User: The target is Rap1a immunity protein domain-containing protein, and the binder is a 67-residue minibinder.
Target sequence: MVHVAPHPSVHMHRLLRWLALVTLCATSATASARAPEPWELSGRKLIDAGLDGSLAPEITAPEQREFKVLVSASRAGAYLLGVASASYRTGWCMPAGSTGTPDLQAVIADIGALPDTRQDQAAPDLIVQALAKRYPCSGSDKSTRTGSGNSPNTAKP
Starting binder: SRERRKRRRRLRVALFVKLLDLLSKLFDALNNNDDDDDGDDKFESILRQLKKLIKEIIDMLDEEEQD

Predicted complex (target, then binder):
Amino acid sequence: MVHVAPHPSVHMHRLLRWLALVTLCATSATASARAPEPWELSGRKLIDAGLDGSLAPEITAPEQREFKVLVSASRAGAYLLGVASASYRTGWCMPAGSTGTPDLQAVIADIGALPDTRQDQAAPDLIVQALAKRYPCSGSDKSTRTGSGNSPNTAKP
Amino acid sequence: SRERRKRRRRLRVALFVKLLDLLSKLFDALNNNDDDDDGDDKFESILRQLKKLIKEIIDMLDEEEQD
């Protein structure tokens, strides 16, 4: 059976290849962030600064290394919180009636789980994207909302 | 190598996540001003965990620099 299905499956092979390409594109269609400006942190730099003291360059004494790490990590945390605060209600939203704070540790974990090269993108964008995934704003996401407001007949093109 | 670098990256993420968690707990302890006996033990426990974590972070960084 050299040609089990040459004529019935030429389109099937192309369809399978297109489905594979679409599936691959869908899995890599994770939102991308821009490159950081020179004065911004990348996601990688934000995480590194949480550990290596690089956001406390004024602390240079070797005996103060633990303090240097603590200050730098605190600055990295403040950066994260500042981006979250500035983007609240425009990039991410707490559910109605919520009194909790956003899970910023999960945001760091999300950024760290990105493909390695993605972590070099601008930290503000990565932070907002992780927050928006967990805490979407229903009122500002009208372009992707399935409910078009015209109900089931979808008469509006 | 590449595998060693990726393992270090995962460890860095985990340590930073834990450090942020401890800092958040420390901030909550300070702001709530719980003066009961459990409050003092909890605050001291958080500080001890924080100091231990920072020492672990520094040890990790020193190992990376030797390589």
């Amino acid at each position: 059976m050299v040609h089990v299905a040459p004529h019935p499956s030429v389109h099937m092979h192309r369809l399978l290849r297109w489905l594979a390409l679409v599936t691959l594109c869908a899995t890599s269609a994770t939102a991308s962030a821009r490159a950081p400006e020179p004065w911004e942190l990348s996601g990688r730099k934000l995480i590194d600064a949480g550990l290596d003291g690089s956001l406390a360059p004024e602390i240079t004494a070797p005996e103060q290394r633990e303090f240097k790490v603590l200050v730098s990590a605190s600055r990295a945390g403040a950066y994260l919180l500042g981006v979250a605060s500035a983007s609240y209600r425009t990039g991410w939203c707490m559910p109605a009636g919520s009194t909790g704070t956003p899970d910023l540790q999960a945001v760091i974990a999300d950024i760290g789980a990105l493909p390695d090269t993605r972590q070099d993108q601008a930290a503000p964008d990565l932070i907002v994207q992780a927050l928006a995934k967990r805490y979407p704003c229903s009122g500002s996401d009208k372009s992707t909302r399935t409910g078009s407001g015209n109900s089931p007949n979808t008469a509006k093109p | 190598s590449r595998e060693r670098r990726k393992r270090r990256r995962r460890l860095r993420v985990a340590l930073f996540v834990k450090l942020l968690d401890l800092l958040s707990k420390l901030f909550d302890a300070l702001n709530n001003n719980d003066d009961d006996d459990d409050g003092d033990d909890k605050f001291e426990s958080i500080l001890r965990q924080l100091k231990k974590l920072i020492k672990e972070i520094i040890d990790m960084l020193d190992e990376e620099e030797q390589d």
Every structure and binding outcome discussed here comes from a structure prediction model, not from an experiment. The first mutant carries R9N, in the binder's first helix, and M60L, in its second. What happens?

Advisor: Computed binding goes down. In the parent, the binder's Arg9 sits near the target's Arg44, a like charge, and Met60 only grazes the target's Leu51. Asn9 instead hydrogen-bonds through its side chain to the backbone of the target's Gly112, while Leu60 makes no lasting contact. Nearby, Val13 trades Gly112 for Ile108, and Phe16 loses Leu51. One new hydrogen bond probably doesn't repay that disturbance.

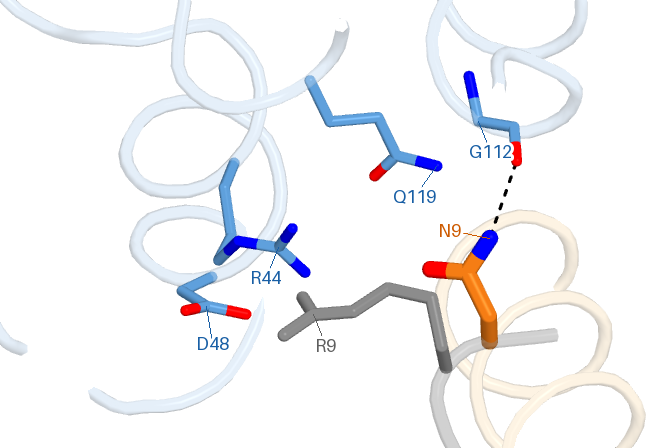
R9N beside the target's Arg44, Asp48, Gly112 and Gln119, with the old side chain gray, the new one orange and the target's residues blue. In every panel, a dashed line is a polar contact in that particular model; the text goes by what most predictions agree on, which may be fewer bonds.

User: The next mutant goes back to the parent and adds L23A in the first helix and E65L in the second. How does it do?

Advisor: Computed binding goes down by a large margin. Leu23 lightly touches the target's Leu70 and Ser74, and Glu65 does the same to Arg65. Neither replacement keeps a stable contact. Lys55 also loses the target's Glu66 and Ile58 loses Val69, though Arg12 gains a salt bridge with Asp52. Alanine is probably too small to cover Leu70, and leucine can't answer Arg65's charge, but the two effects can't be separated.

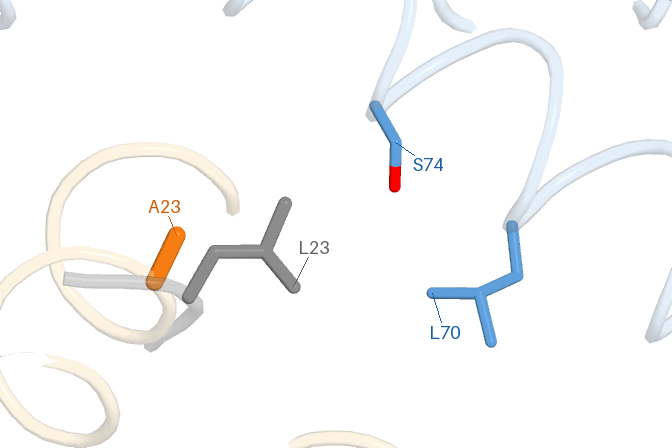
L23A beside the target's Leu70 and Ser74.

User: What about V13L with I58L? Both swap one hydrophobic side chain for another.

Advisor: There is a large drop in computed binding. Val13 rests against the target's Ile47 and Gly112, and Ile58 against Arg65, Glu66 and Val69. In the mutant neither leucine is placed with confidence, so its contacts can't be read. Since both sites stay hydrophobic, side-chain shape may matter here, though the pair doesn't show at which position.

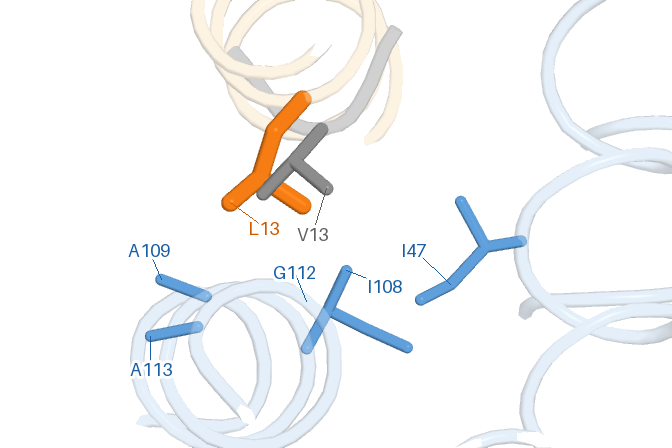
V13L beside the target's Ile47, Ile108, Ala109, Gly112 and Ala113.

User: Now two neighbors in the second helix change together on the same parent: I57F and I58K.

Advisor: Computed binding goes down sharply. Ile57 covers the target's Leu51, and Ile58 lies over Arg65, Glu66 and Val69. The model gives no reliable position for either new side chain. A likely problem is Lys58, which brings a positive charge toward Arg65 and gives up hydrophobic surface near Val69. Phe57 could contribute too.

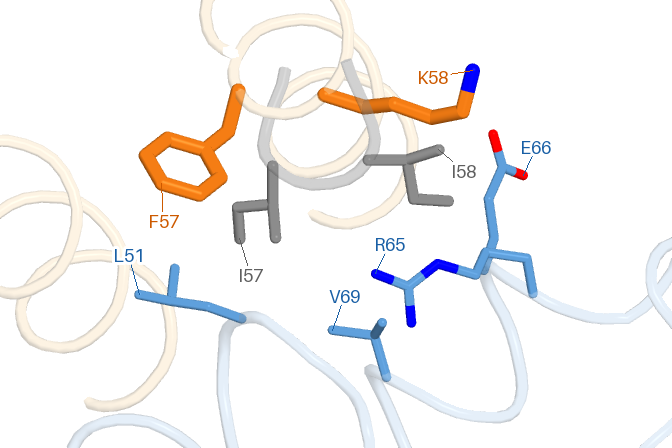
I57F and I58K beside the target's Leu51, Arg65, Glu66 and Val69.

User: And R12H with V13D, in the first helix?

Advisor: Far lower computed binding. Arg12 forms a salt bridge with the target's Asp48 and covers Leu51; His12 keeps only Leu51. Asp13 still meets Gly112 but loses Ile47. Leu23 picks up Leu70 and Ala73, which is evidently not enough. A charged aspartate is probably a poor partner for hydrophobic Ile47, though the lost salt bridge may share the blame.

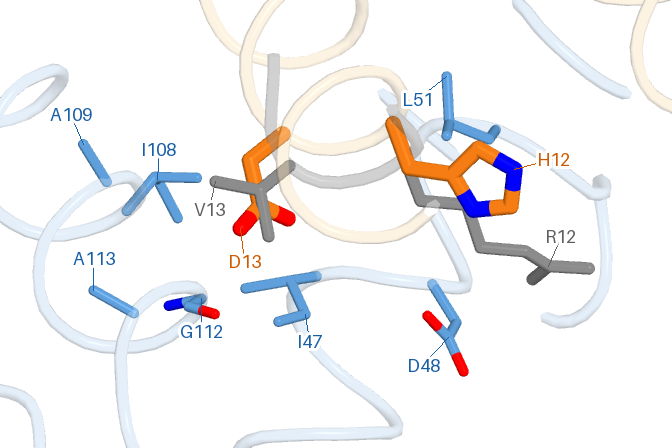
R12H and V13D beside the target's Ile47, Asp48, Leu51, Ile108, Ala109, Gly112 and Ala113.

User: The next mutant puts polar side chains at two first-helix sites, R9Q and L23H. Where does it land?

Advisor: Below the parent in computed binding, without collapsing. Gln9 touches the target's Gly112 and hydrogen-bonds to Gln119, and His23 contacts Ser74 and hydrogen-bonds to it. Val13 shifts from Gly112 to Ile108 and Ala109, Leu50 gains Leu70, and Phe16 loses Leu51. The added polar contacts don't make up for whatever is lost, and the contact changes alone don't say what that is.

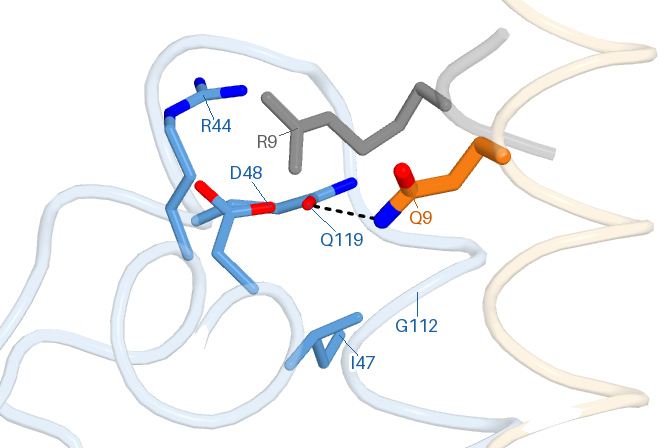
R9Q beside the target's Arg44, Ile47, Asp48, Gly112 and Gln119.

User: Position 23 changes again, to tyrosine, in a mutant with L19A and L23Y.

Advisor: Computed binding falls a long way. Tyr23 looks good on paper: it touches the target's Leu70, Ala73 and Ser74, and its side chain hydrogen-bonds to the backbone of Leu70. Ala19, however, loses the contact Leu19 made with Ala73. The smaller alanine may leave that spot poorly filled, but the bulkier Tyr23 could also be at fault.

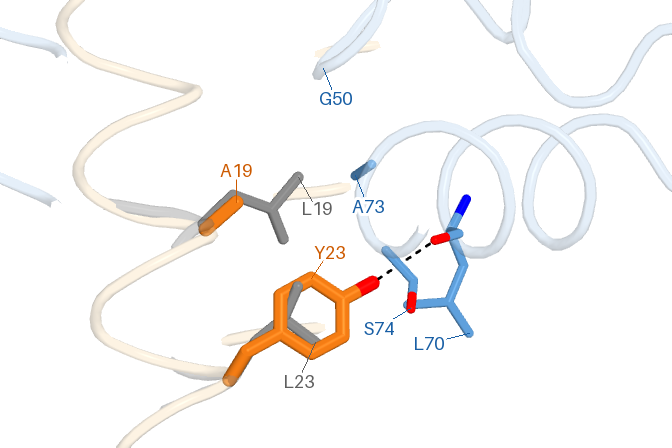
L19A and L23Y beside the target's Gly50, Leu70, Ala73 and Ser74.

User: Next, R12K and F16L, again in the first helix.

Advisor: Computed binding goes up, so this mutant becomes the parent, carrying both mutations forward. The contacts don't explain why. Lys12 still covers the target's Leu51 but shows no salt bridge with Asp48 here. Leu16 keeps Ile47, Gly50, Leu51 and Ile108 while losing Ala76, and Leu23 gains Ala73. Each mutation preserves the character of its site, one positive and one hydrophobic, but which of them helps is unknown.

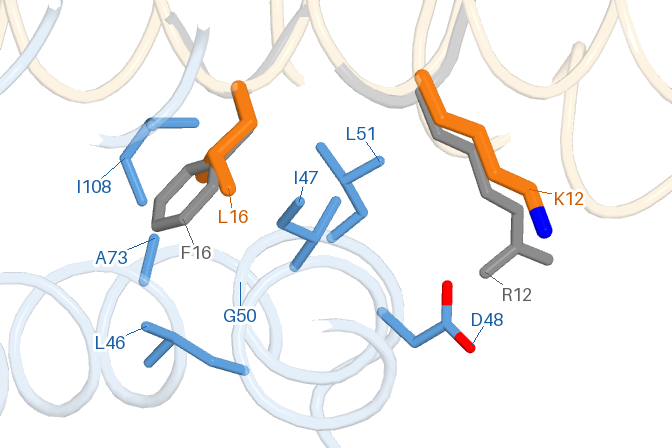
R12K and F16L beside the target's Leu46, Ile47, Asp48, Gly50, Leu51, Ala73 and Ile108.

User: On this new parent, R9Q is tried with L20V. What changes?

Advisor: Computed binding goes down heavily. In this parent Arg9 still sits near the target's Arg44, but it also pairs with Asp48 and hydrogen-bonds to Gln119. Gln9 keeps only Gln119; being uncharged, it can't form the salt bridge. At position 20, the binder's backbone loses its hydrogen bond to Gln105, while Val20 touches Ile108. Val13 reaches Ile108 as well. Either mutation could be responsible.

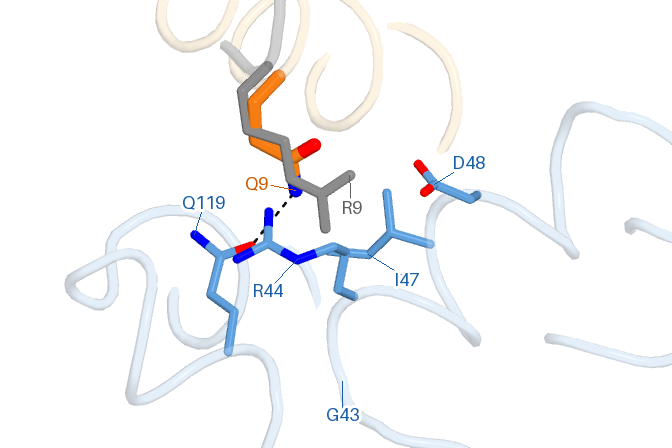
R9Q beside the target's Gly43, Arg44, Ile47, Asp48 and Gln119.

User: Two second-helix residues are then cut back to alanine: I54A and L61A.

Advisor: That costs a great deal of computed binding. Ala54 still touches the target's Glu66, Val69 and Leu70, as Ile54 did, but Ala61 loses Asp52 and merely brushes Arg65. Lys55 also lets go of Glu66. New contacts from Leu20 to Ile108, Asp21 to Gln105 and Leu23 to Ser74 don't compensate. The likely cause is less buried surface, since alanine is smaller at both sites.

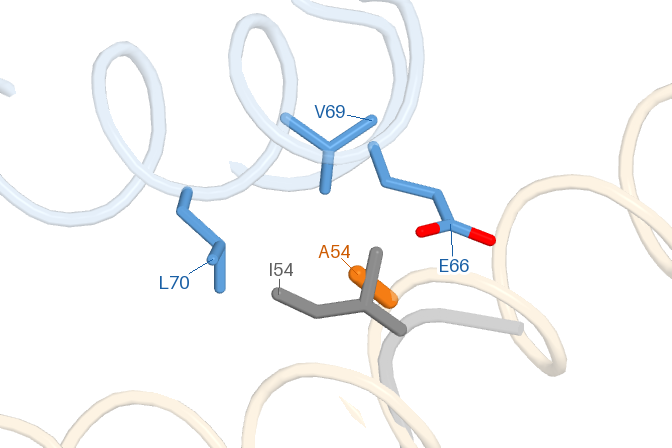
I54A beside the target's Glu66, Val69 and Leu70.

User: What if position 61 becomes acidic instead, in a mutant with S24H and L61E?

Advisor: Computed binding goes down, though not drastically. Glu61 makes only slight contact with the target's Leu51, Asp52 and Arg65, where Leu61 rested firmly on Asp52. Ser24 had little contact with Gln105, and His24 has nothing stable. The backbone hydrogen bond from Leu20 to Gln105 disappears too. Glu61's negative charge is probably unwelcome beside Asp52, even with Arg65 near.

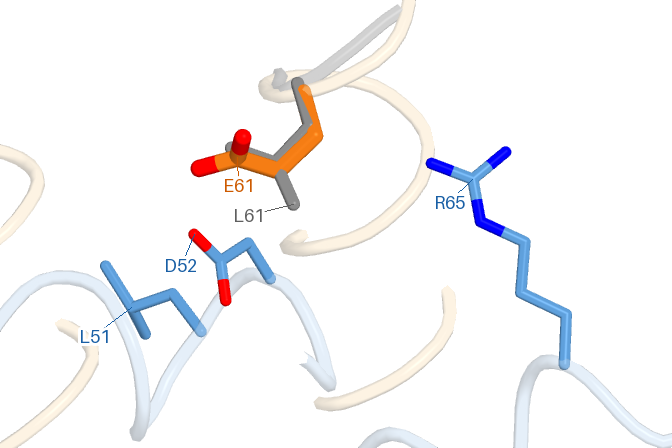
L61E beside the target's Leu51, Asp52 and Arg65.

User: The parent's Leu16 now becomes tryptophan, and Leu19 becomes serine: L16W and L19S.

Advisor: A large loss of computed binding follows. Leu16 sits among the target's Ile47, Gly50, Leu51 and Ile108, and Leu19 against Ala73. Neither replacement gets a trustworthy position in the model. Tryptophan may simply be too big for the space leucine fills, while serine gives up hydrophobic surface; the pair leaves their shares open.

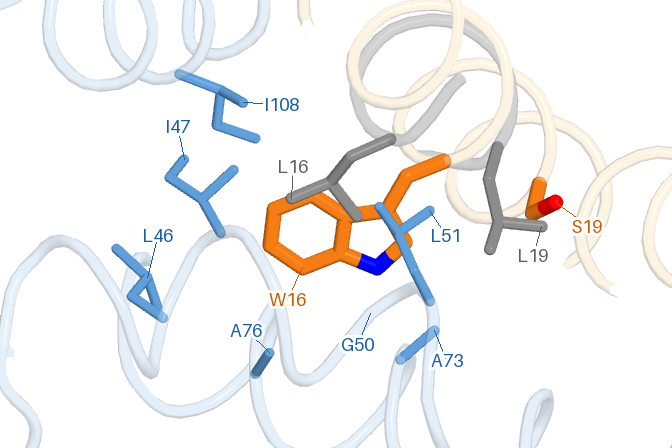
L16W and L19S beside the target's Leu46, Ile47, Gly50, Leu51, Ala73, Ala76 and Ile108.

User: Next, R9K with L20V. The charge at position 9 stays positive this time.

Advisor: Computed binding still goes down by a lot. Lys9 leaves the target's Arg44, Asp48 and Gln119, forming a salt bridge with Asp116 and a side-chain hydrogen bond to the backbone of Leu114. Val20 meets Ile108, but the backbone hydrogen bond to Gln105 is gone. Asp21 now hydrogen-bonds to Gln105, and Leu23 reaches Ser74. Positive charge alone evidently doesn't preserve Arg9's contacts, though L20V may be the costlier half.

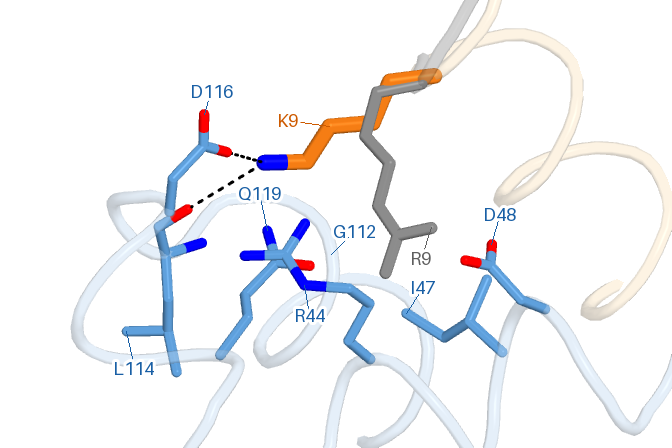
R9K beside the target's Arg44, Ile47, Asp48, Gly112, Leu114, Asp116 and Gln119.

User: And R9K with V13W?

Advisor: Computed binding drops far below the parent's. Neither new side chain is confidently placed, so Arg9's contacts with the target's Asp48 and Gln119, and Val13's with Ile47 and Gly112, can't be counted on. Tryptophan is much larger than valine and may not fit there, but R9K clouds the reading.

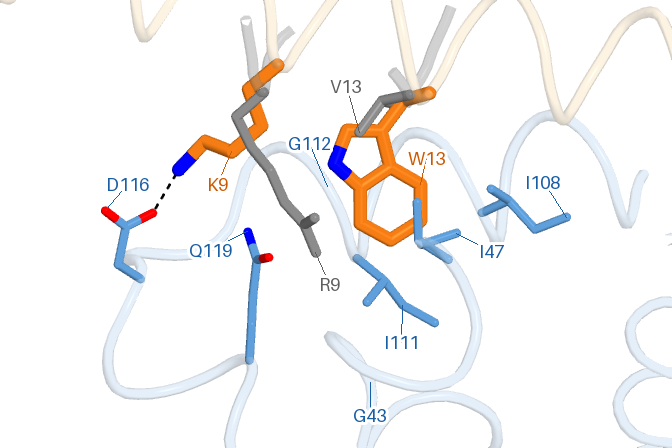
R9K and V13W beside the target's Gly43, Ile47, Ile108, Ile111, Gly112, Asp116 and Gln119.

User: Position 9 then becomes aromatic, in a mutant with R9W and L23I.

Advisor: Computed binding goes up, and both mutations carry forward into a new parent. Trp9 gives up the salt bridge with the target's Asp48 but lies against Arg44, Ile47 and Gln119, and its side chain hydrogen-bonds to Gln119 and to the backbone of Gly112. Ile23 touches Leu70 as well as Ala73. The backbone hydrogen bond from Leu20 to Gln105 is lost. Tryptophan's broad aromatic surface, which asparagine, glutamine and lysine lack, plausibly helps, but L23I may contribute.

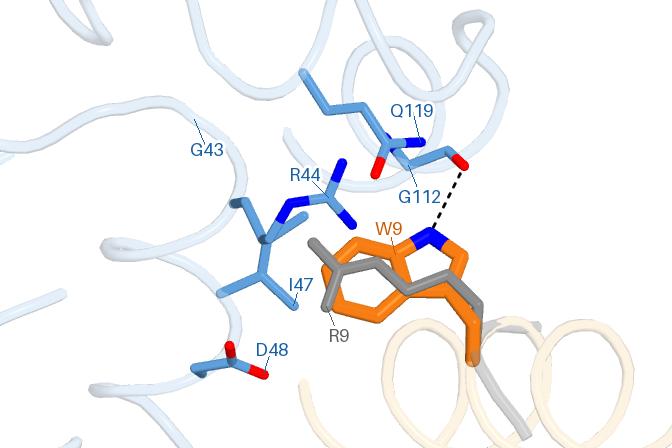
R9W beside the target's Gly43, Arg44, Ile47, Asp48, Gly112 and Gln119.

User: On that parent, the second helix takes L50K and I58M.

Advisor: Computed binding goes down steeply. Lys50 still touches the target's Leu70, and Met58 still meets Arg65, Glu66 and Val69, so the direct contacts look intact. Around them, Ile23 loses Leu70, Ile54 loses Val69, and Lys12 gains Ile47. Charged Lys50 may suit hydrophobic Leu70 poorly, but that is only a partial explanation.

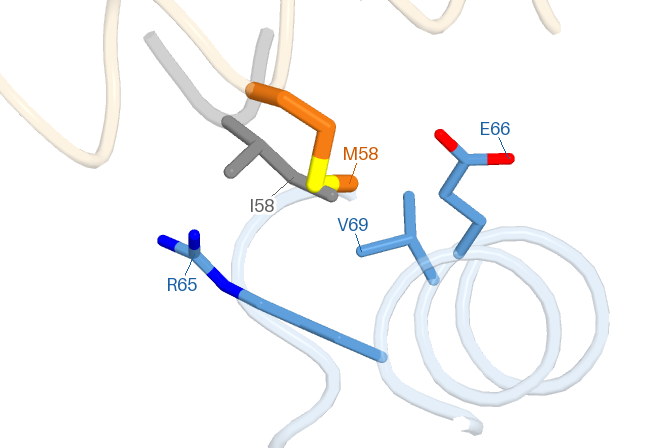
I58M beside the target's Arg65, Glu66 and Val69.

User: Which design is best overall, and how does it compare with the start?

Advisor: The best is the mutant with R9W and L23I, built on R12K and F16L. Its computed binding is far above the starting design's, and its interface is predicted with confidence. Lys12 now pairs with the target's Asp48 as well as covering Leu51.
Final binder: SRERRKRRWRLKVALLVKLLDLISKLFDALNNNDDDDDGDDKFESILRQLKKLIKEIIDMLDEEEQD

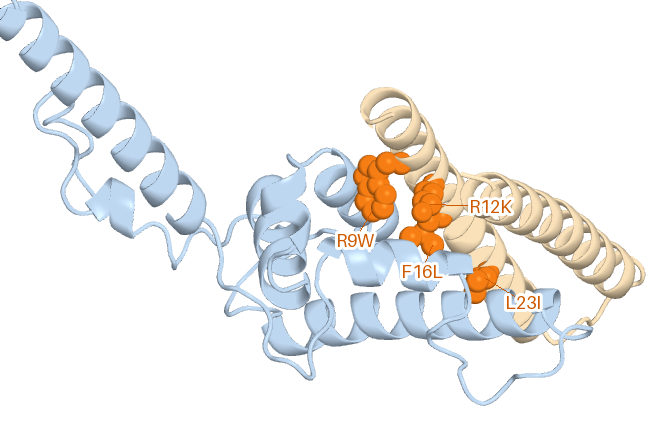
The whole final complex, with the target pale blue, the binder pale orange and the side chains that differ from the start shown as orange spheres.

User: So what does this target want from a binder?

Advisor: The predictions favor two helices with a mostly hydrophobic face and a few well-placed charges. In the first helix, position 9 does best as tryptophan, against the target's Arg44, Ile47 and Gln119; asparagine, glutamine and lysine all appear in weaker mutants. Position 12 favors a positive side chain near Asp48 and Leu51. Position 13 favors valine, as leucine, aspartate and tryptophan all come with large losses. Position 16 wants a hydrophobic side chain that fits among Ile47, Gly50, Leu51 and Ile108, with leucine in the best design. Leucine is the safer choice at 19 and 20, and isoleucine at 23, near Leu70 and Ala73.

In the second helix, the predictions favor keeping Leu50, Ile54, Ile57, Ile58 and Leu61. Ile58 looks especially sensitive: leucine, lysine and methionine each come with a steep drop. Lys55 and Asp62 are untested, but their charges suit the target's Glu66 and Arg65.

What to avoid is trimming hydrophobic side chains to alanine or serine, putting charge against Ile47 or Leu70, and forcing tryptophan into position 13 or 16. Extra contacts are no guarantee either, as Tyr23 shows. Because every mutant here changes two residues at once, each of these lessons is a lean, not a proof.